# Mutating a helical minibinder against YunG

The starting design is a 63-residue minibinder that lays its second and third helices against a mostly helical face of its target, YunG.

Target sequence: MRLNPADFGRLIGQCWSLDTASTYSLANPASGQCSVTALVAQDHLGGELAKTRVGDAWHFYNLINGERFDFTASQFNQPISYDDTLTGRDDALTDTTPGQYEALAEALYRVR

Starting design: QTLEELREEAVRRVRENGKSPAVQPRARRVFRAMEYIEKKGLEPGSPTYEWYMEYIRLIVPRL

Here is the predicted structure of the unmutated complex.
Amino acid sequence: MRLNPADFGRLIGQCWSLDTASTYSLANPASGQCSVTALVAQDHLGGELAKTRVGDAWHFYNLINGERFDFTASQFNQPISYDDTLTGRDDALTDTTPGQYEALAEALYRVR
Amino acid sequence: QTLEELREEAVRRVRENGKSPAVQPRARRVFRAMEYIEKKGLEPGSPTYEWYMEYIRLIVPRL
Repeated sequence: MRLNPADFGRLIGQCWSLDTASTYSLANPASGQCSVTALVAQDHLGGELAKTRVGDAWHFYNLINGERFDFTASQFNQPISYDDTLTGRDDALTDTTPGQYEALAEALYRVR
Repeated sequence: QTLEELREEAVRRVRENGKSPAVQPRARRVFRAMEYIEKKGLEPGSPTYEWYMEYIRLIVPRL
């Protein structure tokens, strides 16, 4: 039924593209993917959405059974600070489009 | 189109095309989107409501 977080993380990295975030690159596939990935992760793994400040932007990730999962941490050159500020889907949606979300959801289905 | 009209269209398309492997996951996602609007009582015109309506309008023709 549900993937575990480790399997999700391995699969979701295969799904990132320019269709899922406009800043995608081969050198940094996770760039720009945090909100769309956190939303899809919540769909499959449950749990809460969380955010932290990175520079001038919010960075979204997941808290699942009290454990932090940042599936897009690879976009950063150095470890970041995590505030674990709880948030909701309406907040994460502001950083993505319906088309980007659907593209990631469809790609994940194809690789499962 | 209203949410109810989109729901009726989605049900019809799934009835006709629902055995397709591509259609089943799309149907699941679009019906979950419709349920989310209703369960959260999202108001027409709110940003989250409009995001989900745009999503539904994108997916229903692809069922």

On binder helix 3, Trp51 and Tyr55 together cover a patch formed by target Leu93, Thr97, Pro98 and Tyr101. Binder Arg26, Arg29 and Arg62 form salt bridges with an acidic pair, target Glu102 and Glu106, while binder Pro25 rests on target Tyr109.

All structures and binding effects here are computed, and none is measured. Each mutant is built on the running best, initially the starting design, and mutations always refer to the binder.

## Glu16Ile/Pro25Ala/Arg62Val

Glu16, in helix 1, has no lasting target contact, Pro25 lies on target Tyr109, and Arg62 pairs with target Glu102. Computed binding goes up, making this mutant the running best. Ala25 still meets Tyr109, while Ile16 and Val62 hold no steady contact. The gain comes despite a lost salt bridge, and the contacts do not explain it.

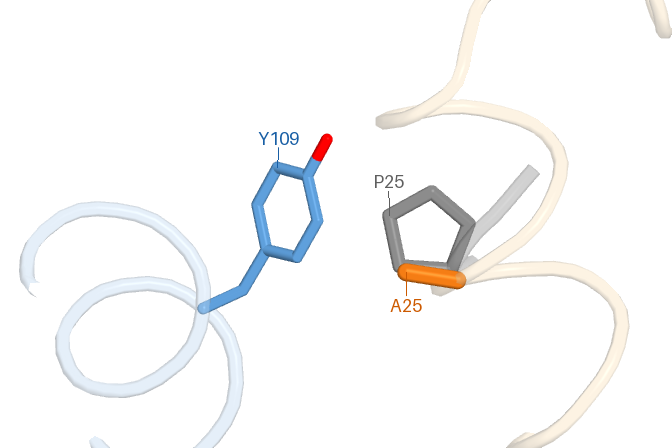
Pro25Ala beside target Tyr109, with the old side chain gray, the new one orange and the target blue. Dashes in these pictures mark polar contacts in a single prediction; the text counts only contacts that most of the models share.

## Arg28Glu

Arg28, in helix 2, has no regular partner on YunG. The mutant scores level with the running best and is not kept. Glu28 also finds no partner, probably why the charge reversal matters little.

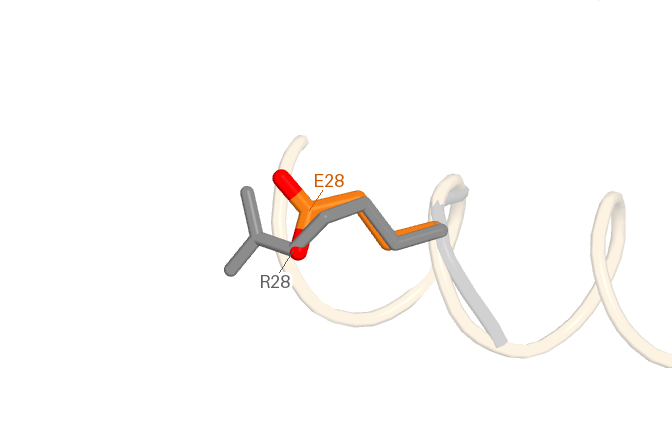
Arg28Glu, with no target residue near enough to draw.

## Arg32Trp/Tyr55Lys

Arg32 grazes target Asp43, while Tyr55 contacts target Pro98, Tyr101 and Glu102, hydrogen bonding to the last. The mutant scores far below the running best and has no reliable pose. Burying a charged lysine against proline and tyrosine rings may be costly, though Trp32 could contribute.

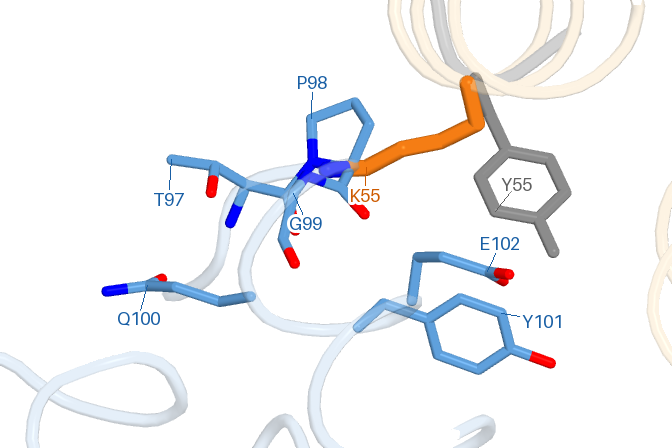
Tyr55Lys overlaid on the earlier pose, near target Pro98, Tyr101 and Glu102.

## Trp51Phe/Leu58Tyr

Trp51 spans target Leu93, Thr97, Pro98 and Tyr101 and hydrogen bonds to the Thr96 backbone. Leu58 skims target Pro98, Gly99 and Glu102. Computed binding goes down sharply, leaving the binder's placement uncertain. Phenylalanine is smaller than tryptophan and lacks its ring NH, a plausible cause that this pair cannot isolate.

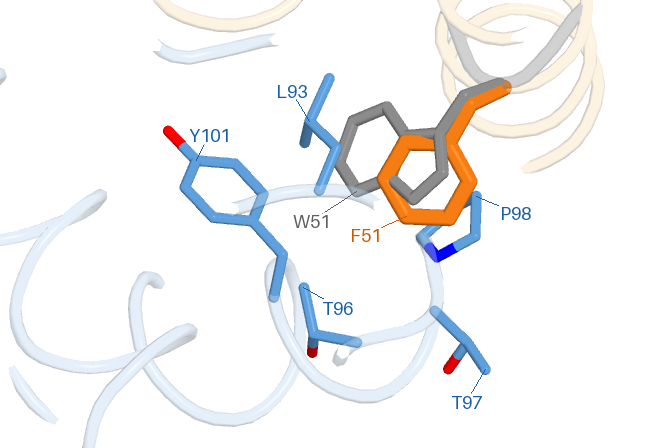
Trp51Phe overlaid on the earlier pose, among target Leu93, Thr96, Thr97, Pro98 and Tyr101.

## Pro21Ile

Pro21, early in helix 2, only brushes target Tyr109. With isoleucine there, the modelled interface deteriorates. Ile21 does pack against Tyr109, so added contact is not enough; proline may be more useful in shaping the start of the helix.

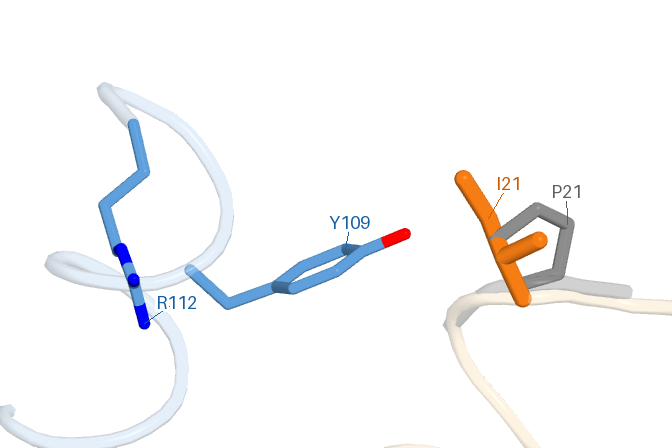
Pro21Ile near target Tyr109 and Arg112.

## Ala22Ser/Arg26His/Tyr55Asn

The Ala22 backbone hydrogen bonds to target Tyr109, Arg26 pairs with target Glu106, and Tyr55 covers target Pro98, Tyr101 and Glu102. This combination scores far below the running best, with no dependable pose. Histidine is mostly uncharged and asparagine small and polar, so both charge pairing and packing may suffer.

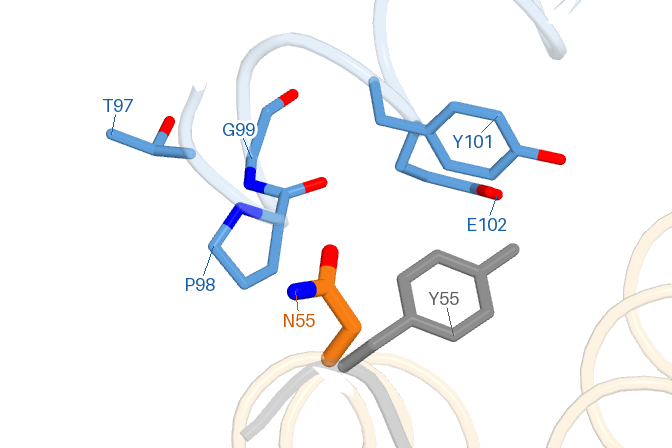
Tyr55Asn overlaid on the earlier pose, beside target Pro98, Tyr101 and Glu102.

## Tyr52Trp/Ile59Lys

In helix 3, Tyr52 hydrogen bonds to target Arg89 and leans on Leu93, while Ile59 lies against target Glu102. Computed binding goes down steeply, and no convincing complex emerges. Tryptophan adds bulk and removes the hydroxyl, and lysine replaces a branched nonpolar surface; either could be responsible.

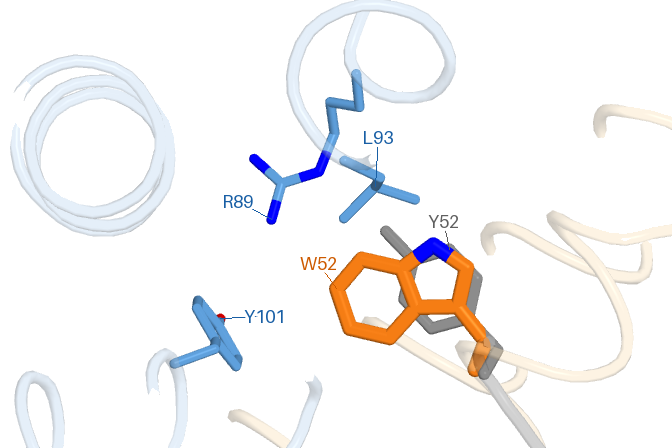
Tyr52Trp with target Arg89, Leu93 and Tyr101.

## Lys40Glu/Val62Arg

Neither Lys40 in helix 2 nor Val62 in helix 3 keeps a steady target contact. The modelled interface improves, and both mutations are carried forward. The restored Arg62 forms salt bridges with target Glu102 and Glu106, while Glu40 remains unengaged. Those bridges are the likelier cause, although the two mutations are not tested separately.

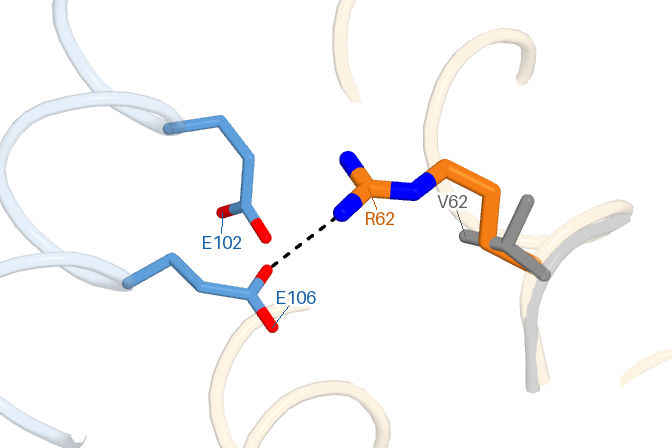
Val62Arg beside target Glu102 and Glu106.

## Glu54Asp/Tyr55Lys/Arg62Tyr

Glu54 touches target Pro98, Tyr55 sits over target Pro98, Tyr101 and Glu102, and Arg62 bridges the acidic pair. The result scores far below the running best and cannot be placed with confidence. Lysine at 55 is again suspect, but the shorter side chain at 54 and the lost charge at 62 may also count.

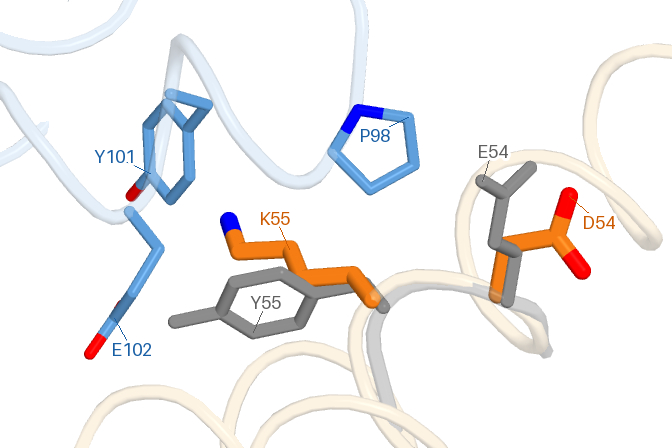
Glu54Asp/Tyr55Lys overlaid on the earlier pose, with target Pro98, Tyr101 and Glu102.

## Arg26Phe

Arg26 forms a salt bridge with target Glu106 but also sits near the like charge of target Arg110. Computed binding goes down. Phe26 packs against Glu106 and binder Leu58 gains contact with target Glu102, but binder Arg29 loses its own bridge to Glu106. Charge pairing here seems worth more than the new packing or any relief from repulsion.

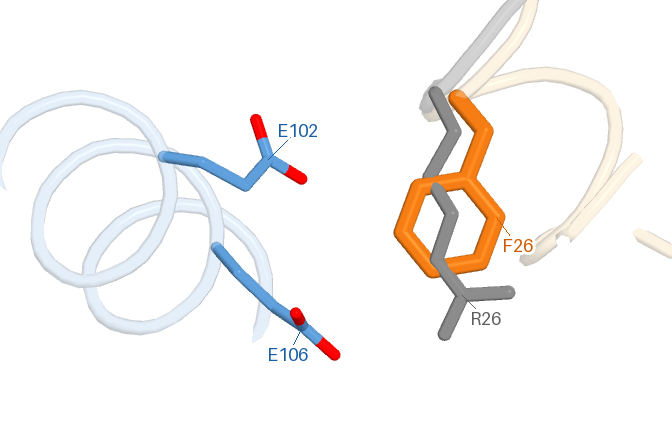
Arg26Phe next to target Glu102 and Glu106.

## Tyr55Trp

Tyr55 fits against target Pro98 and Tyr101 and hydrogen bonds to Glu102. Tryptophan scores far below the running best, yielding no trustworthy pose. This single mutation shows that the position is sensitive, probably because a double ring is too large for the space.

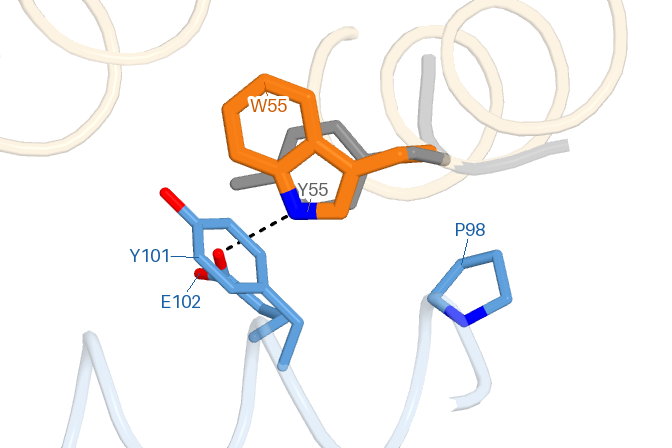
Tyr55Trp among target Pro98, Tyr101 and Glu102.

## Arg32Gln/Tyr36Arg/Tyr55Phe

In the running best, Arg32 pairs with target Asp43, Tyr36 lies along target Arg89, and the Tyr55 hydroxyl bonds to target Glu102. Computed binding is essentially unchanged, so the running best stays. Gln32 lets go of Asp43, Arg36 touches Arg89 despite their like charges, and Phe55 keeps the tyrosine's packing without its hydrogen bond. That bond and the Asp43 bridge appear dispensable, unless opposing effects cancel.

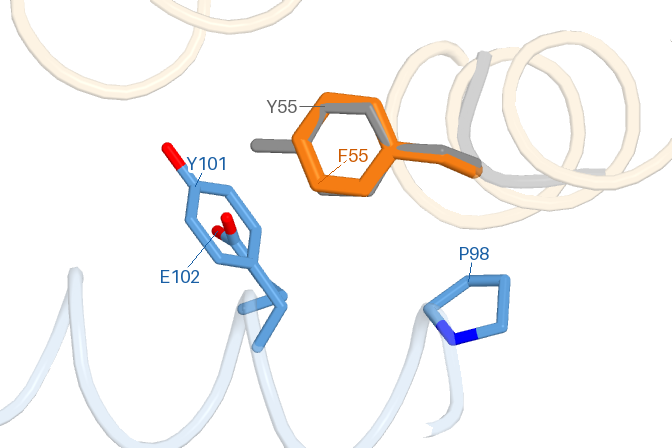
Tyr55Phe with target Pro98, Tyr101 and Glu102.

## Ala25Leu/Ile59Thr

Ala25 contacts target Tyr109, and Ile59 contacts target Glu102. The modelled interface deteriorates severely. Leu25 still meets Tyr109, but binder Ala22 trades its backbone hydrogen bond to that residue for packing, and Thr59 hardly reaches Glu102. New packing by binder Arg26 on target Glu106 and binder Arg29 on target Tyr101 does not compensate. Leucine may nudge helix 2 out of position, while threonine may leave a gap.

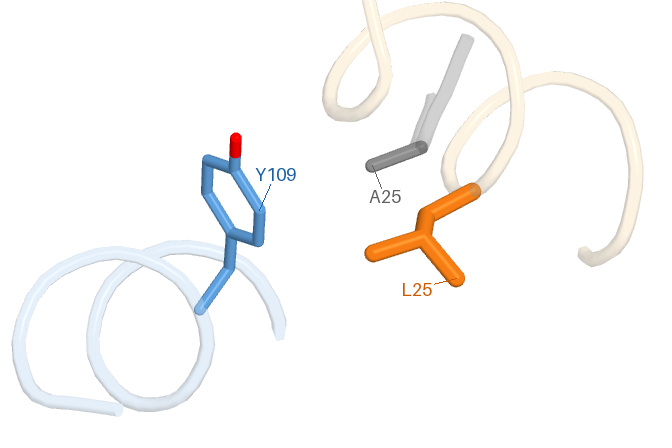
Ala25Leu against target Tyr109.

## Leu58Tyr

Leu58 makes only glancing contact with target Pro98, Gly99 and Glu102. Tyrosine alone scores below the running best. It packs against Glu102, but binder Arg62 loses its bridge to target Glu106, perhaps displaced by the ring. The drop is milder than with Trp51Phe/Leu58Tyr, suggesting that Trp51Phe adds harm, although the parent designs differ.

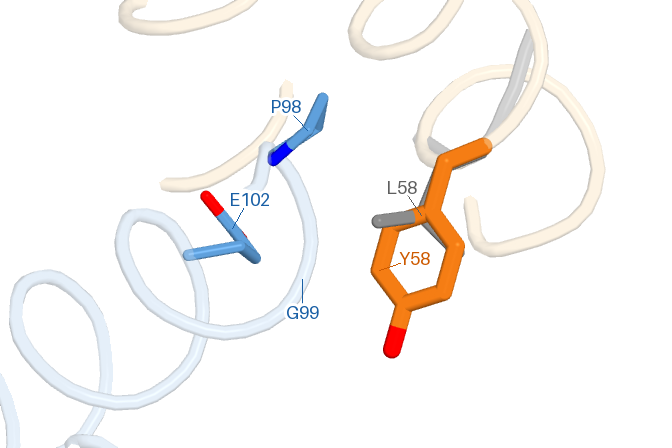
Leu58Tyr near target Pro98, Gly99 and Glu102.

## Tyr55Leu

Tyr55 presses on target Pro98, Tyr101 and Glu102, with its hydroxyl bonded to the glutamate. The mutant scores above the running best and replaces it. Leu55 keeps Pro98 and Tyr101, binder Leu58 now packs against Glu102, and binder Trp51 gains a hydrogen bond to the backbone of target Leu93. A compact nonpolar residue may let helix 3 settle more snugly, consistent with phenylalanine appearing tolerated and tryptophan not.

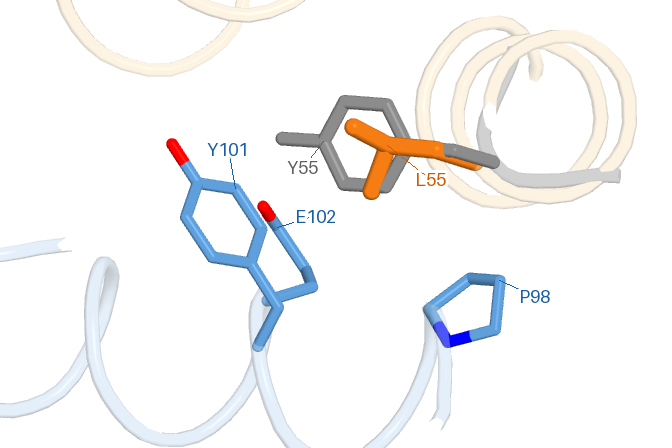
Tyr55Leu beside target Pro98, Tyr101 and Glu102.

## Arg29Leu/Arg32Glu

Arg29 bridges target Glu102 and Glu106 and touches Ala105. Arg32 holds target Asp43 through a salt bridge and a hydrogen bond to its backbone. Computed binding goes down. Leu29 retains only Ala105, Glu32 disengages, and binder Ala22 loses its bond to target Tyr109. Binder Arg26 and Leu55 gain packing on the acidic pair, but the lost polar contacts probably outweigh it.

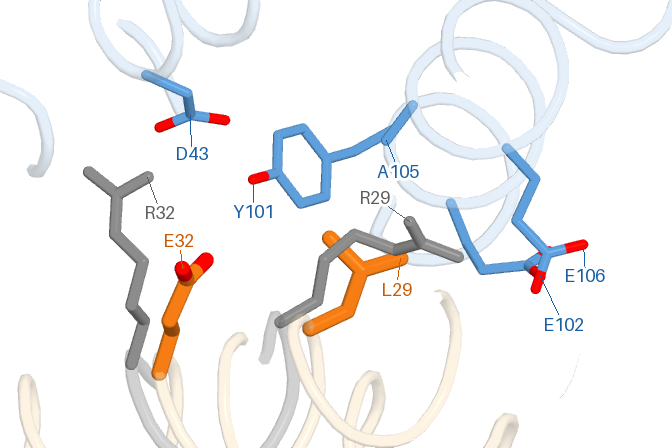
Arg29Leu/Arg32Glu with target Asp43, Glu102, Ala105 and Glu106.

## Arg32Asp/Glu54Leu/Arg62Asn

Arg32 engages target Asp43, Glu54 rests on target Pro98, and Arg62 pairs with target Glu102 and Glu106. The modelled interface deteriorates greatly, and the binder shifts. Asp32 has no stable partner, Leu54 meets target Ala73, Asn62 brushes target Arg10, Gly13 and Gln14, and binder Trp51 loses its bond to target Leu93. Removing two arginines that face acidic residues may leave the original pose poorly anchored.

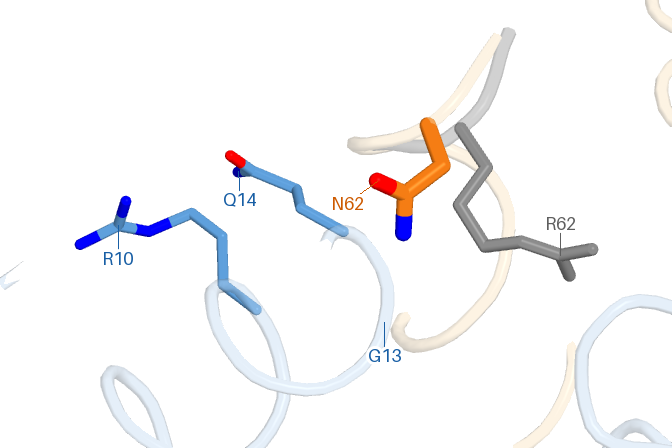
Arg62Asn near target Arg10, Gly13 and Gln14, with the earlier binder overlaid on the mutant's pose.

## Glu16Ile/Pro25Ala/Lys40Glu/Tyr55Leu

These four mutations, with Arg62 restored, make up the best design overall. It scores far above the start, and its interface is predicted with confidence.

Final design: QTLEELREEAVRRVRINGKSPAVQARARRVFRAMEYIEKEGLEPGSPTYEWYMELIRLIVPRL

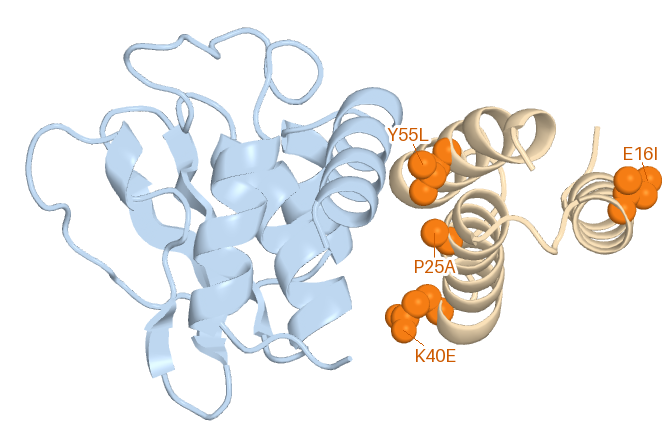
The whole final complex, with YunG pale blue, the binder pale orange and side chains that differ from the start as orange spheres.

## What the predictions favor against YunG

The predictions favor a closely fitted nonpolar center over target Leu93, Pro98 and Tyr101. Binder Trp51 supplies broad packing and hydrogen bonds to the target backbone, and leucine is the best residue tried at 55. Binder Tyr52, against target Arg89 and Leu93, and binder Leu58 and Ile59, against target Glu102, flank this center.

Around it, they favor arginines at binder positions 26, 29 and 62, facing target Glu102 and Glu106, with the clearest evidence for Arg26. Binder Arg32 reaches target Asp43 but seems less essential. Near target Tyr109, the preferred binder keeps Pro21, a small residue at 25 and the Ala22 backbone hydrogen bond.

Single mutations argue against isoleucine at 21, phenylalanine at 26, tryptophan at 55 and tyrosine at 58. Combined mutations argue, less directly, against shrinking Trp51, placing lysine or a small polar residue at 55 or 59, and setting an acidic side chain opposite target Asp43.